# Fitting a minibinder to the helices of a methyltransferase domain

The surface in question is a patch of helices and flanking loops on a methyltransferase domain-containing protein from Bacillota. An 89-residue minibinder covers it with its third and fourth helices.

Target sequence: MNKPYYLAYEERYKKVHSMNIAWFGSRPTLEVLKWVEEYQIPGNEVILEVGCGEGRDLIYLAGLGYRVKGVDISPTAIQYCKKLARKREVEIDLLVCDGLYLVDELGAETFNWIYSVGTLHMLVDQNHRDRFLKNIYQILKPGGKALLVNMGDGKEEYITDKTKAFEEEERNHPDGVIRVASTSCRKVNWDYHLRELKKAGFTVEKQLSTENEEYGKCMTVYLTKES

Starting binder: MSKKEKIKKLYKFFKNLFKSVKPGKKPTKKQQKKAEKDAKEFEKSFEPEDPELIVMLRAIERAVRQGEALSKSRQKRTLKRVKELAEEE

Predicted starting complex, target first:
């Protein structure tokens, strides 16, 4: 039985970490910082990152004194994040968890503040996207807020062949060209994205076209679970 | 003012604040009021597009304003992070 295509990221992390490098850069995601600032999120409330990867945003926020929790399906990424947190002398709560099963692991209506950067766009199958979104919605408290940041210009659609997710390809990286698992990606237009968000139950507070060092053009949404 | 100059001023602001607010001790009410006033005045030099600097300033000011003790390690991490940001520019 083959592994789910979205587990190909574990192979990518294994490869780059064996070379003593990180896949992602160290700079925090500006969209996350703007969202945190806009809501003046209290330092005593937990902020959850879904799909935290190597932990660049979590560790940055923890260093500022925020209480943070991160989940990622990759044990390798979580192990790296733990090591980096210890090196930076910050305390963060980390869990290896599939984003399609957040309610099972974290409990319904648990968080006021959730963000996810670059995770939804890795999910090619609409069933997986719907489940991911519904799980984030369900673990939010009434009145809770979420931020999602994903690749796309909001017009052009794109989808990778998920059957090739574990095949290696050459990728440009600051440390040179590296052969890594190709993984998966899907870009949707704004009409499609707004429909899937509303189907999950979210109210969309803001719809922003942003640009991100890691992903280029991004679709950034400020979401609310109504009280 | 350049982003590098803003970062240098933020470093000095935190360094001066941490001389006043001793590590691990709750700030006095006088210190809480002073931190709030000083941060408001300093923030006037930031632009809306400086989210990294704004978030850093507000996180520390909020903790002090609310009477939260800042550990020695948190003060050191804050100064170290601002220094790293200056080097990235």
């Amino acid at each position: 039985m083959n592994k789910p295509y979205y587990l190909a990221y574990e192979e990518r992390y294994k490869k780059v970490h064996s070379m003593n490098i990180a896949w992602f850069g160290s700079r925090p995601t500006l969209e996350v910082l703007k969202w945190v600032e806009e809501y003046q999120i209290p330092g005593n409330e937990v902020i959850l990152e879904v799909g935290c990867g190597e932990g660049r945003d979590l560790i940055y926020l923890a260093g500022l004194g925020y209480r943070v929790k991160g989940v990622d399906i990759s044990p390798t990424a979580i192990q790296y994040c733990k090591k980096l947190a210890r090196k930076r002398e910050v305390e963060i709560d980390l869990l290896v968890c599939d984003g399609l099963y957040l309610v099972d692991e974290l409990g319904a209506e648990t968080f006021n503040w959730i963000y996810s950067v670059g995770t939804l766009h890795m999910l090619v199958d609409q069933n997986h996207r719907d489940r991911f979104l519904k799980n984030i919605y369900q673990i939010l408290k009434p009145g809770g807020k979420a931020l999602l940041v994903n690749m796309g210009d909001g017009k052009e659609e794109y989808i990778t062949d998920k059957t090739k997710a574990f095949e290696e390809e050459e990728r440009n990286h600051p440390d040179g060209v590296i052969r890594v698992a190709s993984t998966s990606c899907r870009k949707v237009n704004w009409d499609y994205h707004l429909r899937e968000l509303k189907k999950a139950g979210f109210t969309v507070e803001k719809q922003l076209s942003t640009e991100n060092e890691e992903y280029g053009k991004c679709m950034t949404v400020y979401l609310t679970k109504e009280s | 003012m350049s982003k590098k100059e803003k970062i240098k001023k933020l470093y000095k602001f935190f360094k001066n604040l941490f001389k006043s607010v001793k590590p691990g001790k709750k700030p006095t009410k006088k210190q809480q009021k002073k931190a709030e006033k000083d941060a408001k005045e300093f923030e006037k030099s930031f632009e809306p597009e400086d989210p990294e600097l704004i978030v850093m300033l507000r996180a520390i000011e909020r903790a002090v304003r609310q009477g939260e003790a800042l550990s020695k390690s948190r003060q050191k991490r804050t100064l170290k992070r601002v220094k790293e940001l200056a080097e990235e520019e």

Nothing here is measured: every structure and outcome is computed. Each trial modifies the incumbent, the best design so far, and its replacements carry forward only if the variant becomes the new incumbent.

## Along the two binding helices

What does changing lysine 80 to aspartate do in the binder's helix 4? Predicted affinity stays about the same, and the incumbent stands. Neither side chain keeps a steady hold on the target, which may be why reversing the charge matters so little.

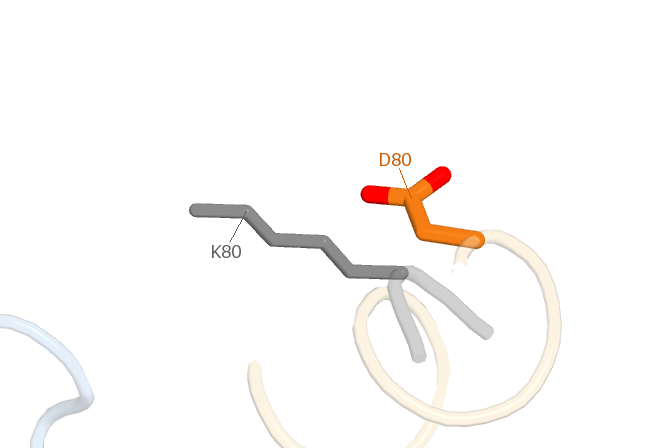
Lysine 80 to aspartate, with the old side chain gray and the new one orange; target residues, blue in close-ups, are too distant to appear here. The close-ups each come from a single predicted structure, whose polar contacts are dashed; the text goes by what most predictions agree on, which may be fewer bonds.

How about valine 55 to phenylalanine, in helix 3? This variant is predicted to bind more tightly and becomes the incumbent. Valine reaches only the target's Leu33 and Glu37, while the ring adds Val36, Tyr60, Leu61, Leu64 and Tyr66. It probably fills a largely hydrophobic hollow that valine is too small to occupy.

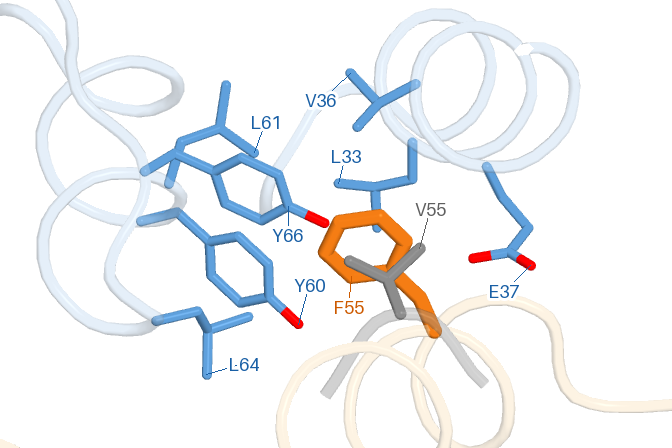
Valine 55 to phenylalanine among target residues including Leu33, Tyr60, Leu64 and Tyr66.

## The rim and center of the patch

What if helix 3 takes both alanine 59 to glutamine and arginine 62 to tyrosine? Predicted affinity decreases sharply. In the incumbent, Ala59 grazes the target's Tyr66, while Arg62 hydrogen-bonds to it, forms a salt bridge with target Glu37 and rests against target Gln40. The variant cannot be placed reliably on the target, so its contacts offer no explanation.

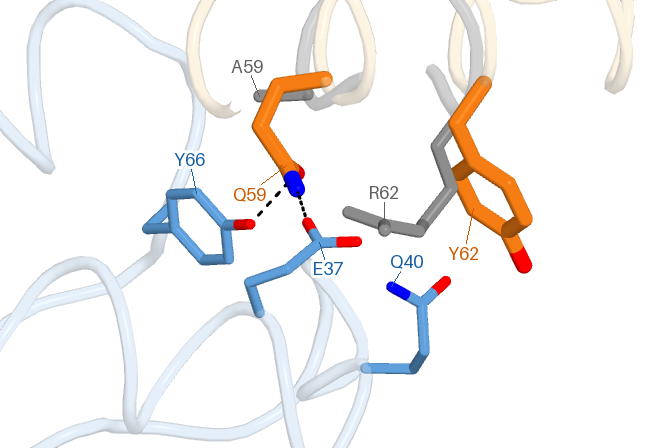
Alanine 59 to glutamine and arginine 62 to tyrosine, with target Glu37, Gln40 and Tyr66.

How does arginine 62 to lysine fare alongside glutamate 88 to isoleucine, in helix 4? The modelled interaction gets weaker. Lys62 trades arginine's contacts for hydrogen bonds to the target backbone at Gln40 and Ile41, and uncharged Ile88 gives up a salt bridge to target Arg27. Two charge pairs disappear together, and either loss could matter.

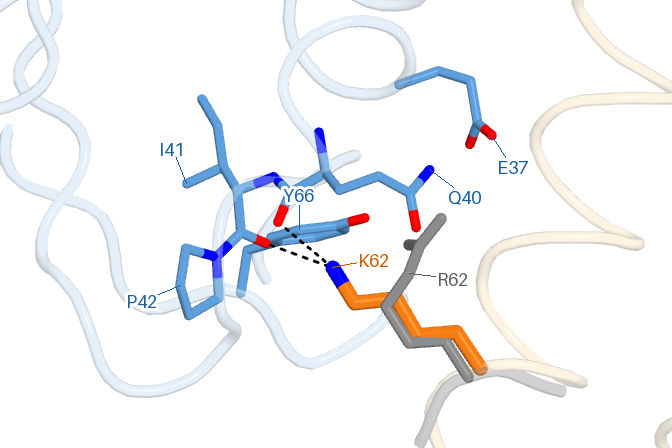
Arginine 62 to lysine beside target Glu37, Gln40, Ile41 and Tyr66.

What comes of serine 73 to tyrosine, in helix 4? The binder is predicted to bind more weakly. Serine just brushes the target's Glu89, whereas tyrosine lies against Glu89 and Val90 and hydrogen-bonds to the backbone of Arg88 and Glu89. These gains don't explain the decline, although binder Pro51 does lose touch with target Lys34.

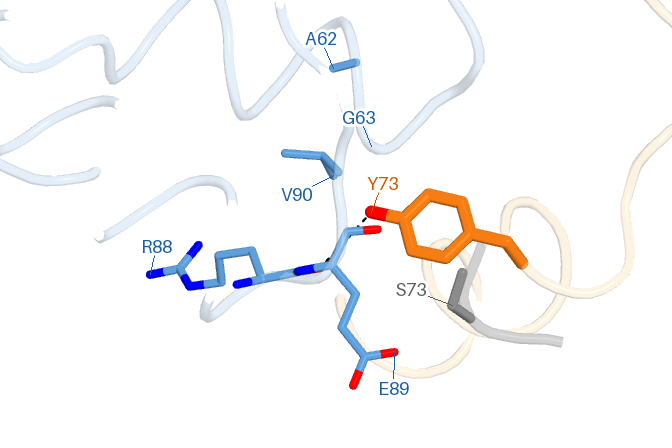
Serine 73 to tyrosine near target Arg88, Glu89 and Val90.

What happens with lysine 25 to threonine, in a binder loop, plus phenylalanine 55 to valine? Predicted affinity decreases. Position 25 has no lasting target contact in either form, while Val55 again reaches only target Leu33 and Glu37. Given the earlier trial of position 55 alone, losing the ring is the likely cause.

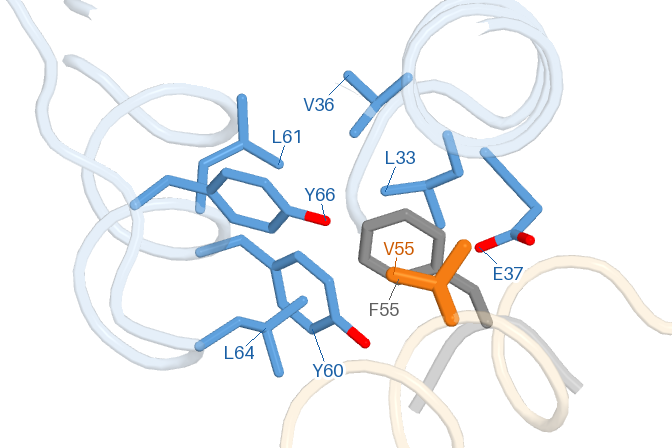
Phenylalanine 55 to valine, with target residues including Leu33, Glu37, Tyr60 and Leu64.

Does arginine 77 to glutamate, in helix 4, make a difference? The modelled interaction is essentially unchanged, so arginine stays. Arg77 touches the target's Gly63 and sits near the like charge of its Arg88; glutamate instead forms a salt bridge with Arg88. Exposed charge pairs compete with water, which may explain the lack of benefit.

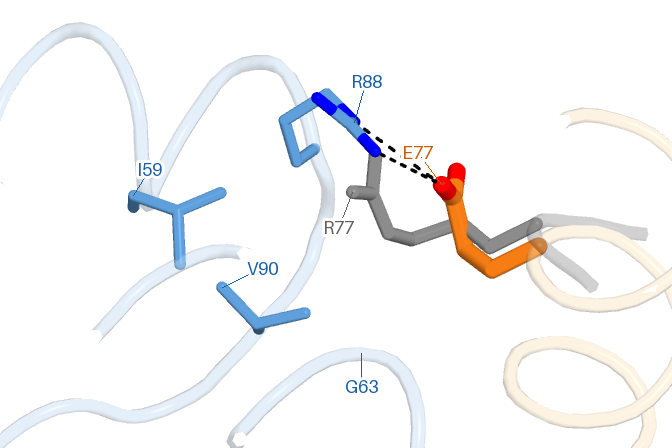
Arginine 77 to glutamate beside target Ile59, Gly63, Arg88 and Val90.

## Helix 3 and its neighbors

Where does proline 51 to isoleucine, early in helix 3, leave the design? Predicted affinity increases, making this the incumbent. Both residues touch the target's Leu30 and Lys34, so the partners alone don't explain the gain, though a branched hydrocarbon may fit them more snugly. Elsewhere, binder Glu88 gains packing against target Arg27, while binder Met56 and Arg62 lose some of theirs.

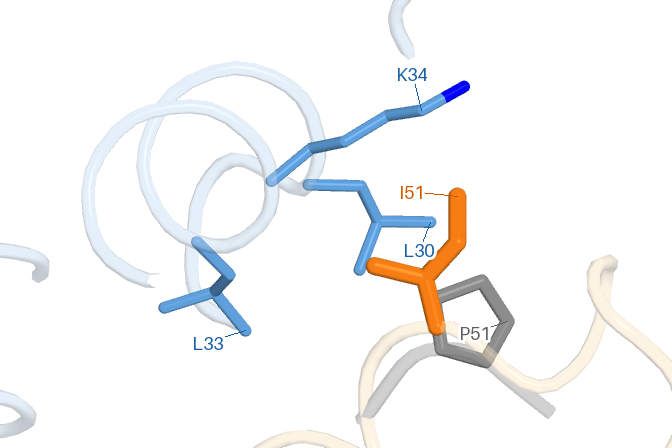
Proline 51 to isoleucine next to target Leu30, Leu33 and Lys34.

What about methionine 56 to tyrosine in helix 3, together with arginine 74 to tyrosine in helix 4? The modelled interaction gets much weaker. Tyr56 leans on target Leu64, which methionine only skims, and Tyr74 keeps arginine's packing and backbone hydrogen bond with that leucine. However, binder Glu52 and Arg81 both lose target Tyr60, suggesting that one or both rings disturb the wider fit.

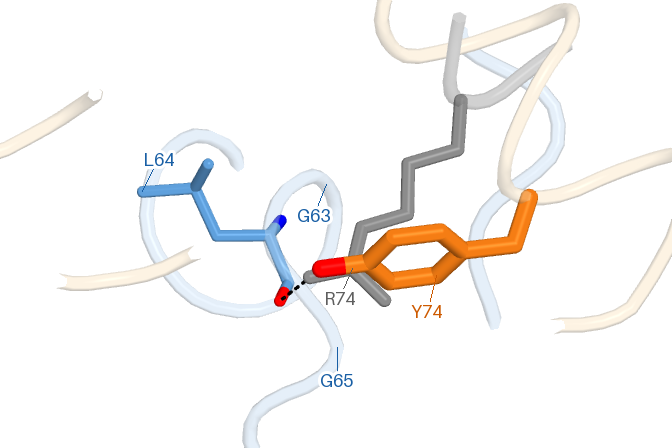
Arginine 74 to tyrosine beside target Gly63, Leu64 and Gly65.

How does helix 3 respond to arginine 58 to histidine and arginine 62 to methionine? The variant is predicted to bind more weakly. His58 still touches target Glu37, but a hydrogen bond takes the place of the salt bridge. Met62 rests on target Tyr66 without arginine's hydrogen bond. Removing positive charge near an acidic residue is a plausible cost.

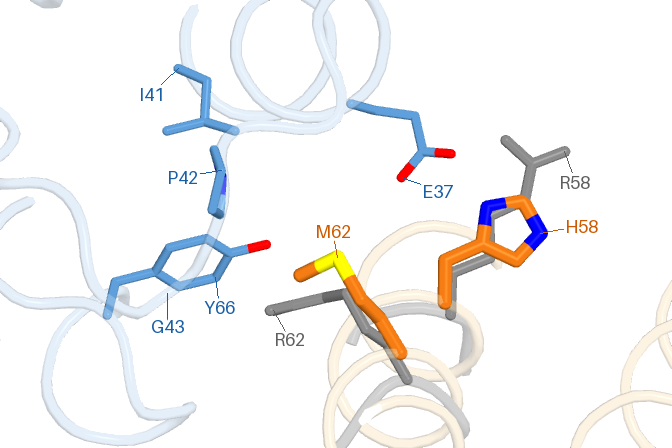
Arginine 58 to histidine and arginine 62 to methionine, with target residues including Glu37 and Tyr66.

## Near the target's Arg27 loop

What follows from glutamate 52 to leucine, in helix 3? Predicted affinity decreases steeply. Glu52 lies against the target's Pro28, Leu33 and Tyr60 and hydrogen-bonds to the tyrosine. Leucine cannot make that bond and touches only target Pro28 and Leu30, so a specific polar anchor appears to be lost.

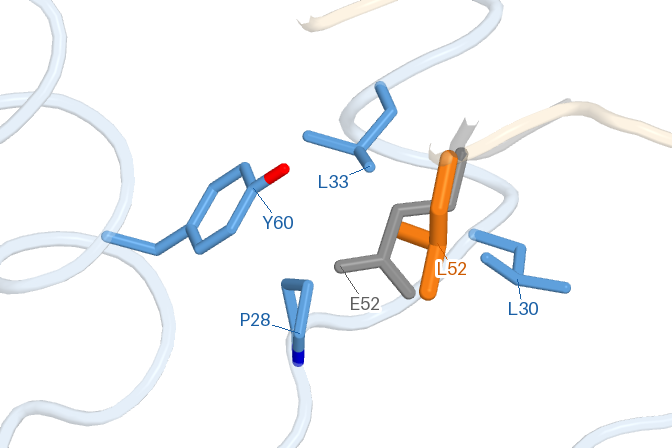
Glutamate 52 to leucine among target Pro28, Leu30, Leu33 and Tyr60.

And glutamate 88 to tryptophan, at the end of helix 4? The binder is predicted to bind far more weakly. The salt bridge to target Arg27 goes, and the ring settles on neighboring Ser26. Binder Glu52 now pairs with Arg27 and leaves target Leu33 and Tyr60, so the damage may spread well beyond the replacement.

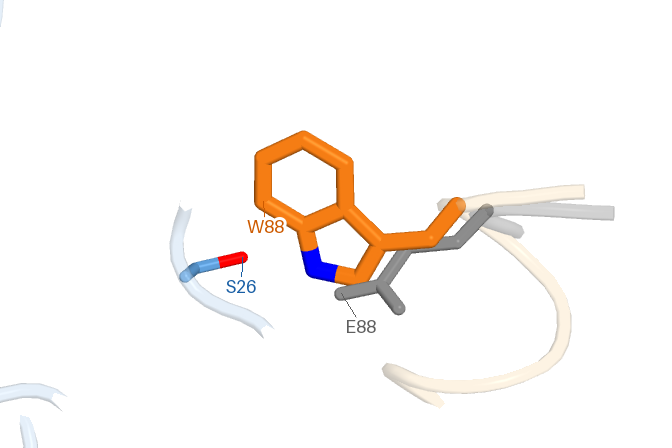
Glutamate 88 to tryptophan near target Ser26, with the old binder superimposed on the new pose.

## Around the target's Tyr60 helix

What is the effect of arginine 62 to tyrosine with serine 73 to lysine? The modelled interaction gets weaker. Tyr62 loses the hydrogen bond to target Tyr66 and finds no stable partner, while Lys73, like serine, hardly reaches target Glu89. The contacts point toward position 62, but the trial doesn't separate the two.

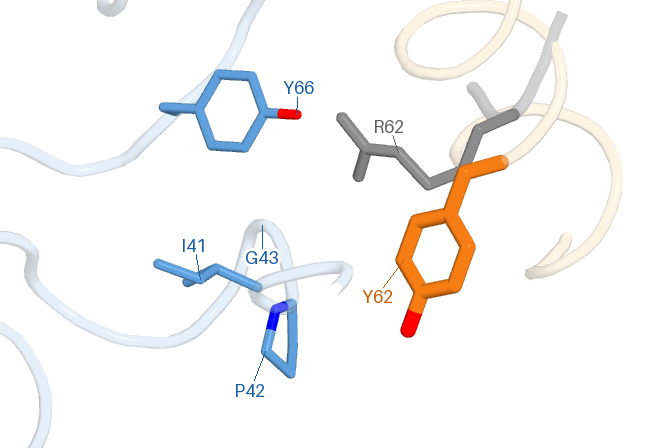
Arginine 62 to tyrosine, with target Ile41, Pro42, Gly43 and Tyr66.

How do phenylalanine 42 to valine, in helix 2, and arginine 77 to phenylalanine work out? Predicted affinity increases greatly, and both enter the incumbent. Position 42 has no steady target contact before or after. Phe77 exchanges arginine's backbone hydrogen bonds to target Gly63 and Arg88 for packing across Ile59, Tyr60, Gly63, Leu64 and Arg88. Binder Lys76 and Glu84 also gain salt bridges to target Glu89 and Arg88, respectively. Burying the ring plausibly helps, though a contribution from Val42 cannot be excluded.

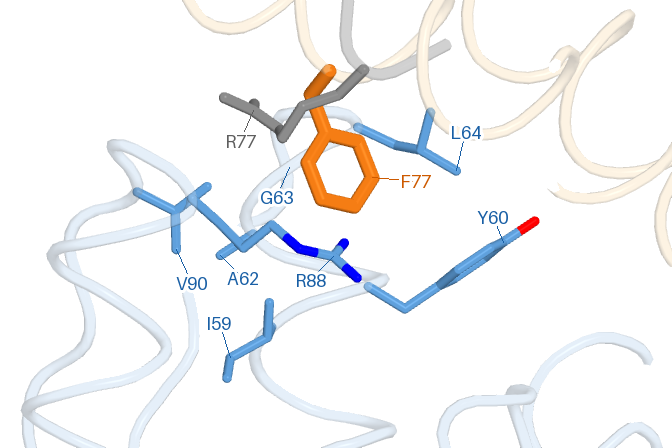
Arginine 77 to phenylalanine among target residues including Ile59, Tyr60, Leu64 and Arg88.

What of glutamate 52 to aspartate and arginine 58 to lysine, which both preserve charge? Predicted affinity decreases. The shorter Asp52 only grazes the target and loses the hydrogen bond to its Tyr60. Lys58 touches target Glu37 without a salt bridge. Reach and geometry seem to matter beyond charge, at one position or both.

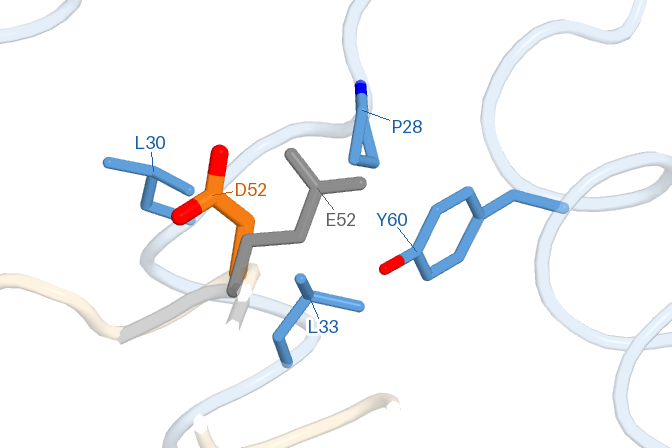
Glutamate 52 to aspartate, with target Pro28, Leu30, Leu33 and Tyr60.

What does arginine 74 to phenylalanine do? The variant is predicted to bind more weakly. The ring still lies against target Leu64 and Gly65 but cannot hydrogen-bond to the leucine's backbone. That loss may contribute, although the earlier pair containing Tyr74 fares poorly even with the bond intact.

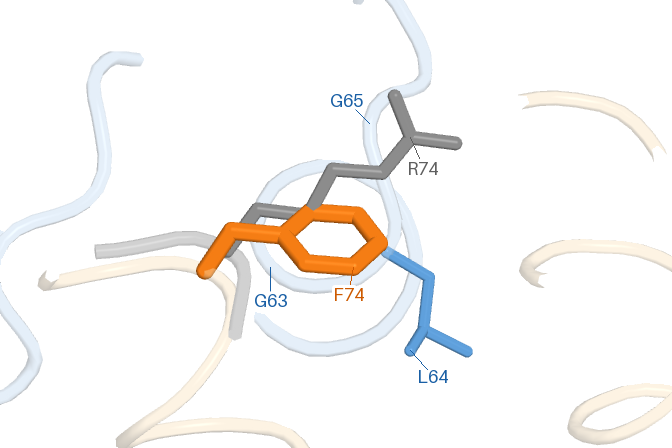
Arginine 74 to phenylalanine beside target Gly63, Leu64 and Gly65.

How does glutamate 52 to tyrosine compare with the incumbent? The modelled interaction gets far weaker. Tyrosine spreads over the target's Arg27, Pro28, Leu30 and Leu33 and hydrogen-bonds to the Pro28 backbone. Like leucine and aspartate, however, it lacks the bond to target Tyr60, and the added packing apparently cannot compensate.

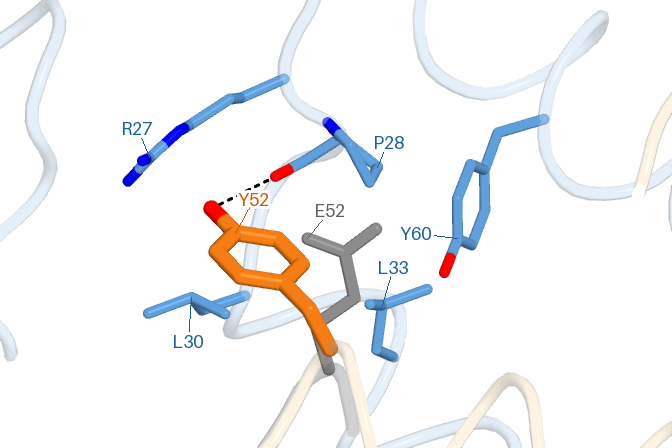
Glutamate 52 to tyrosine among target Arg27, Pro28, Leu30, Leu33 and Tyr60.

## The whole interface

The best design of the series is predicted to bind far more tightly than the start. It carries phenylalanine 42 to valine, proline 51 to isoleucine, valine 55 to phenylalanine and arginine 77 to phenylalanine.

Final binder: MSKKEKIKKLYKFFKNLFKSVKPGKKPTKKQQKKAEKDAKEVEKSFEPEDIELIFMLRAIERAVRQGEALSKSRQKFTLKRVKELAEEE

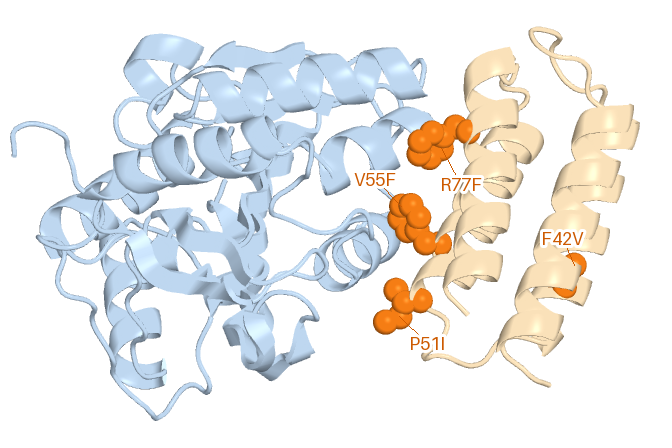
The final complex, with the target pale blue, the binder pale orange and side chains that differ from the start as orange spheres.

The predictions favor a hydrophobic center: binder Phe55 between the target's Leu33 and Tyr60 helices, Ile51 against target Leu30 and Lys34, and Phe77, tested only alongside Val42, over target Ile59, Tyr60 and Leu64.

Around that center, they favor long polar side chains. Binder Glu52 reaches target Tyr60, Glu88 pairs with target Arg27, and Arg74 bonds to the backbone of target Leu64. Paired replacements also support keeping binder Arg58 and Arg62 near target Glu37. On this computed evidence, avoid shortening Glu52 or making it hydrophobic, shrinking Phe55, or placing aromatic rings at binder positions 52, 73, 74 and 88, even where they add contacts.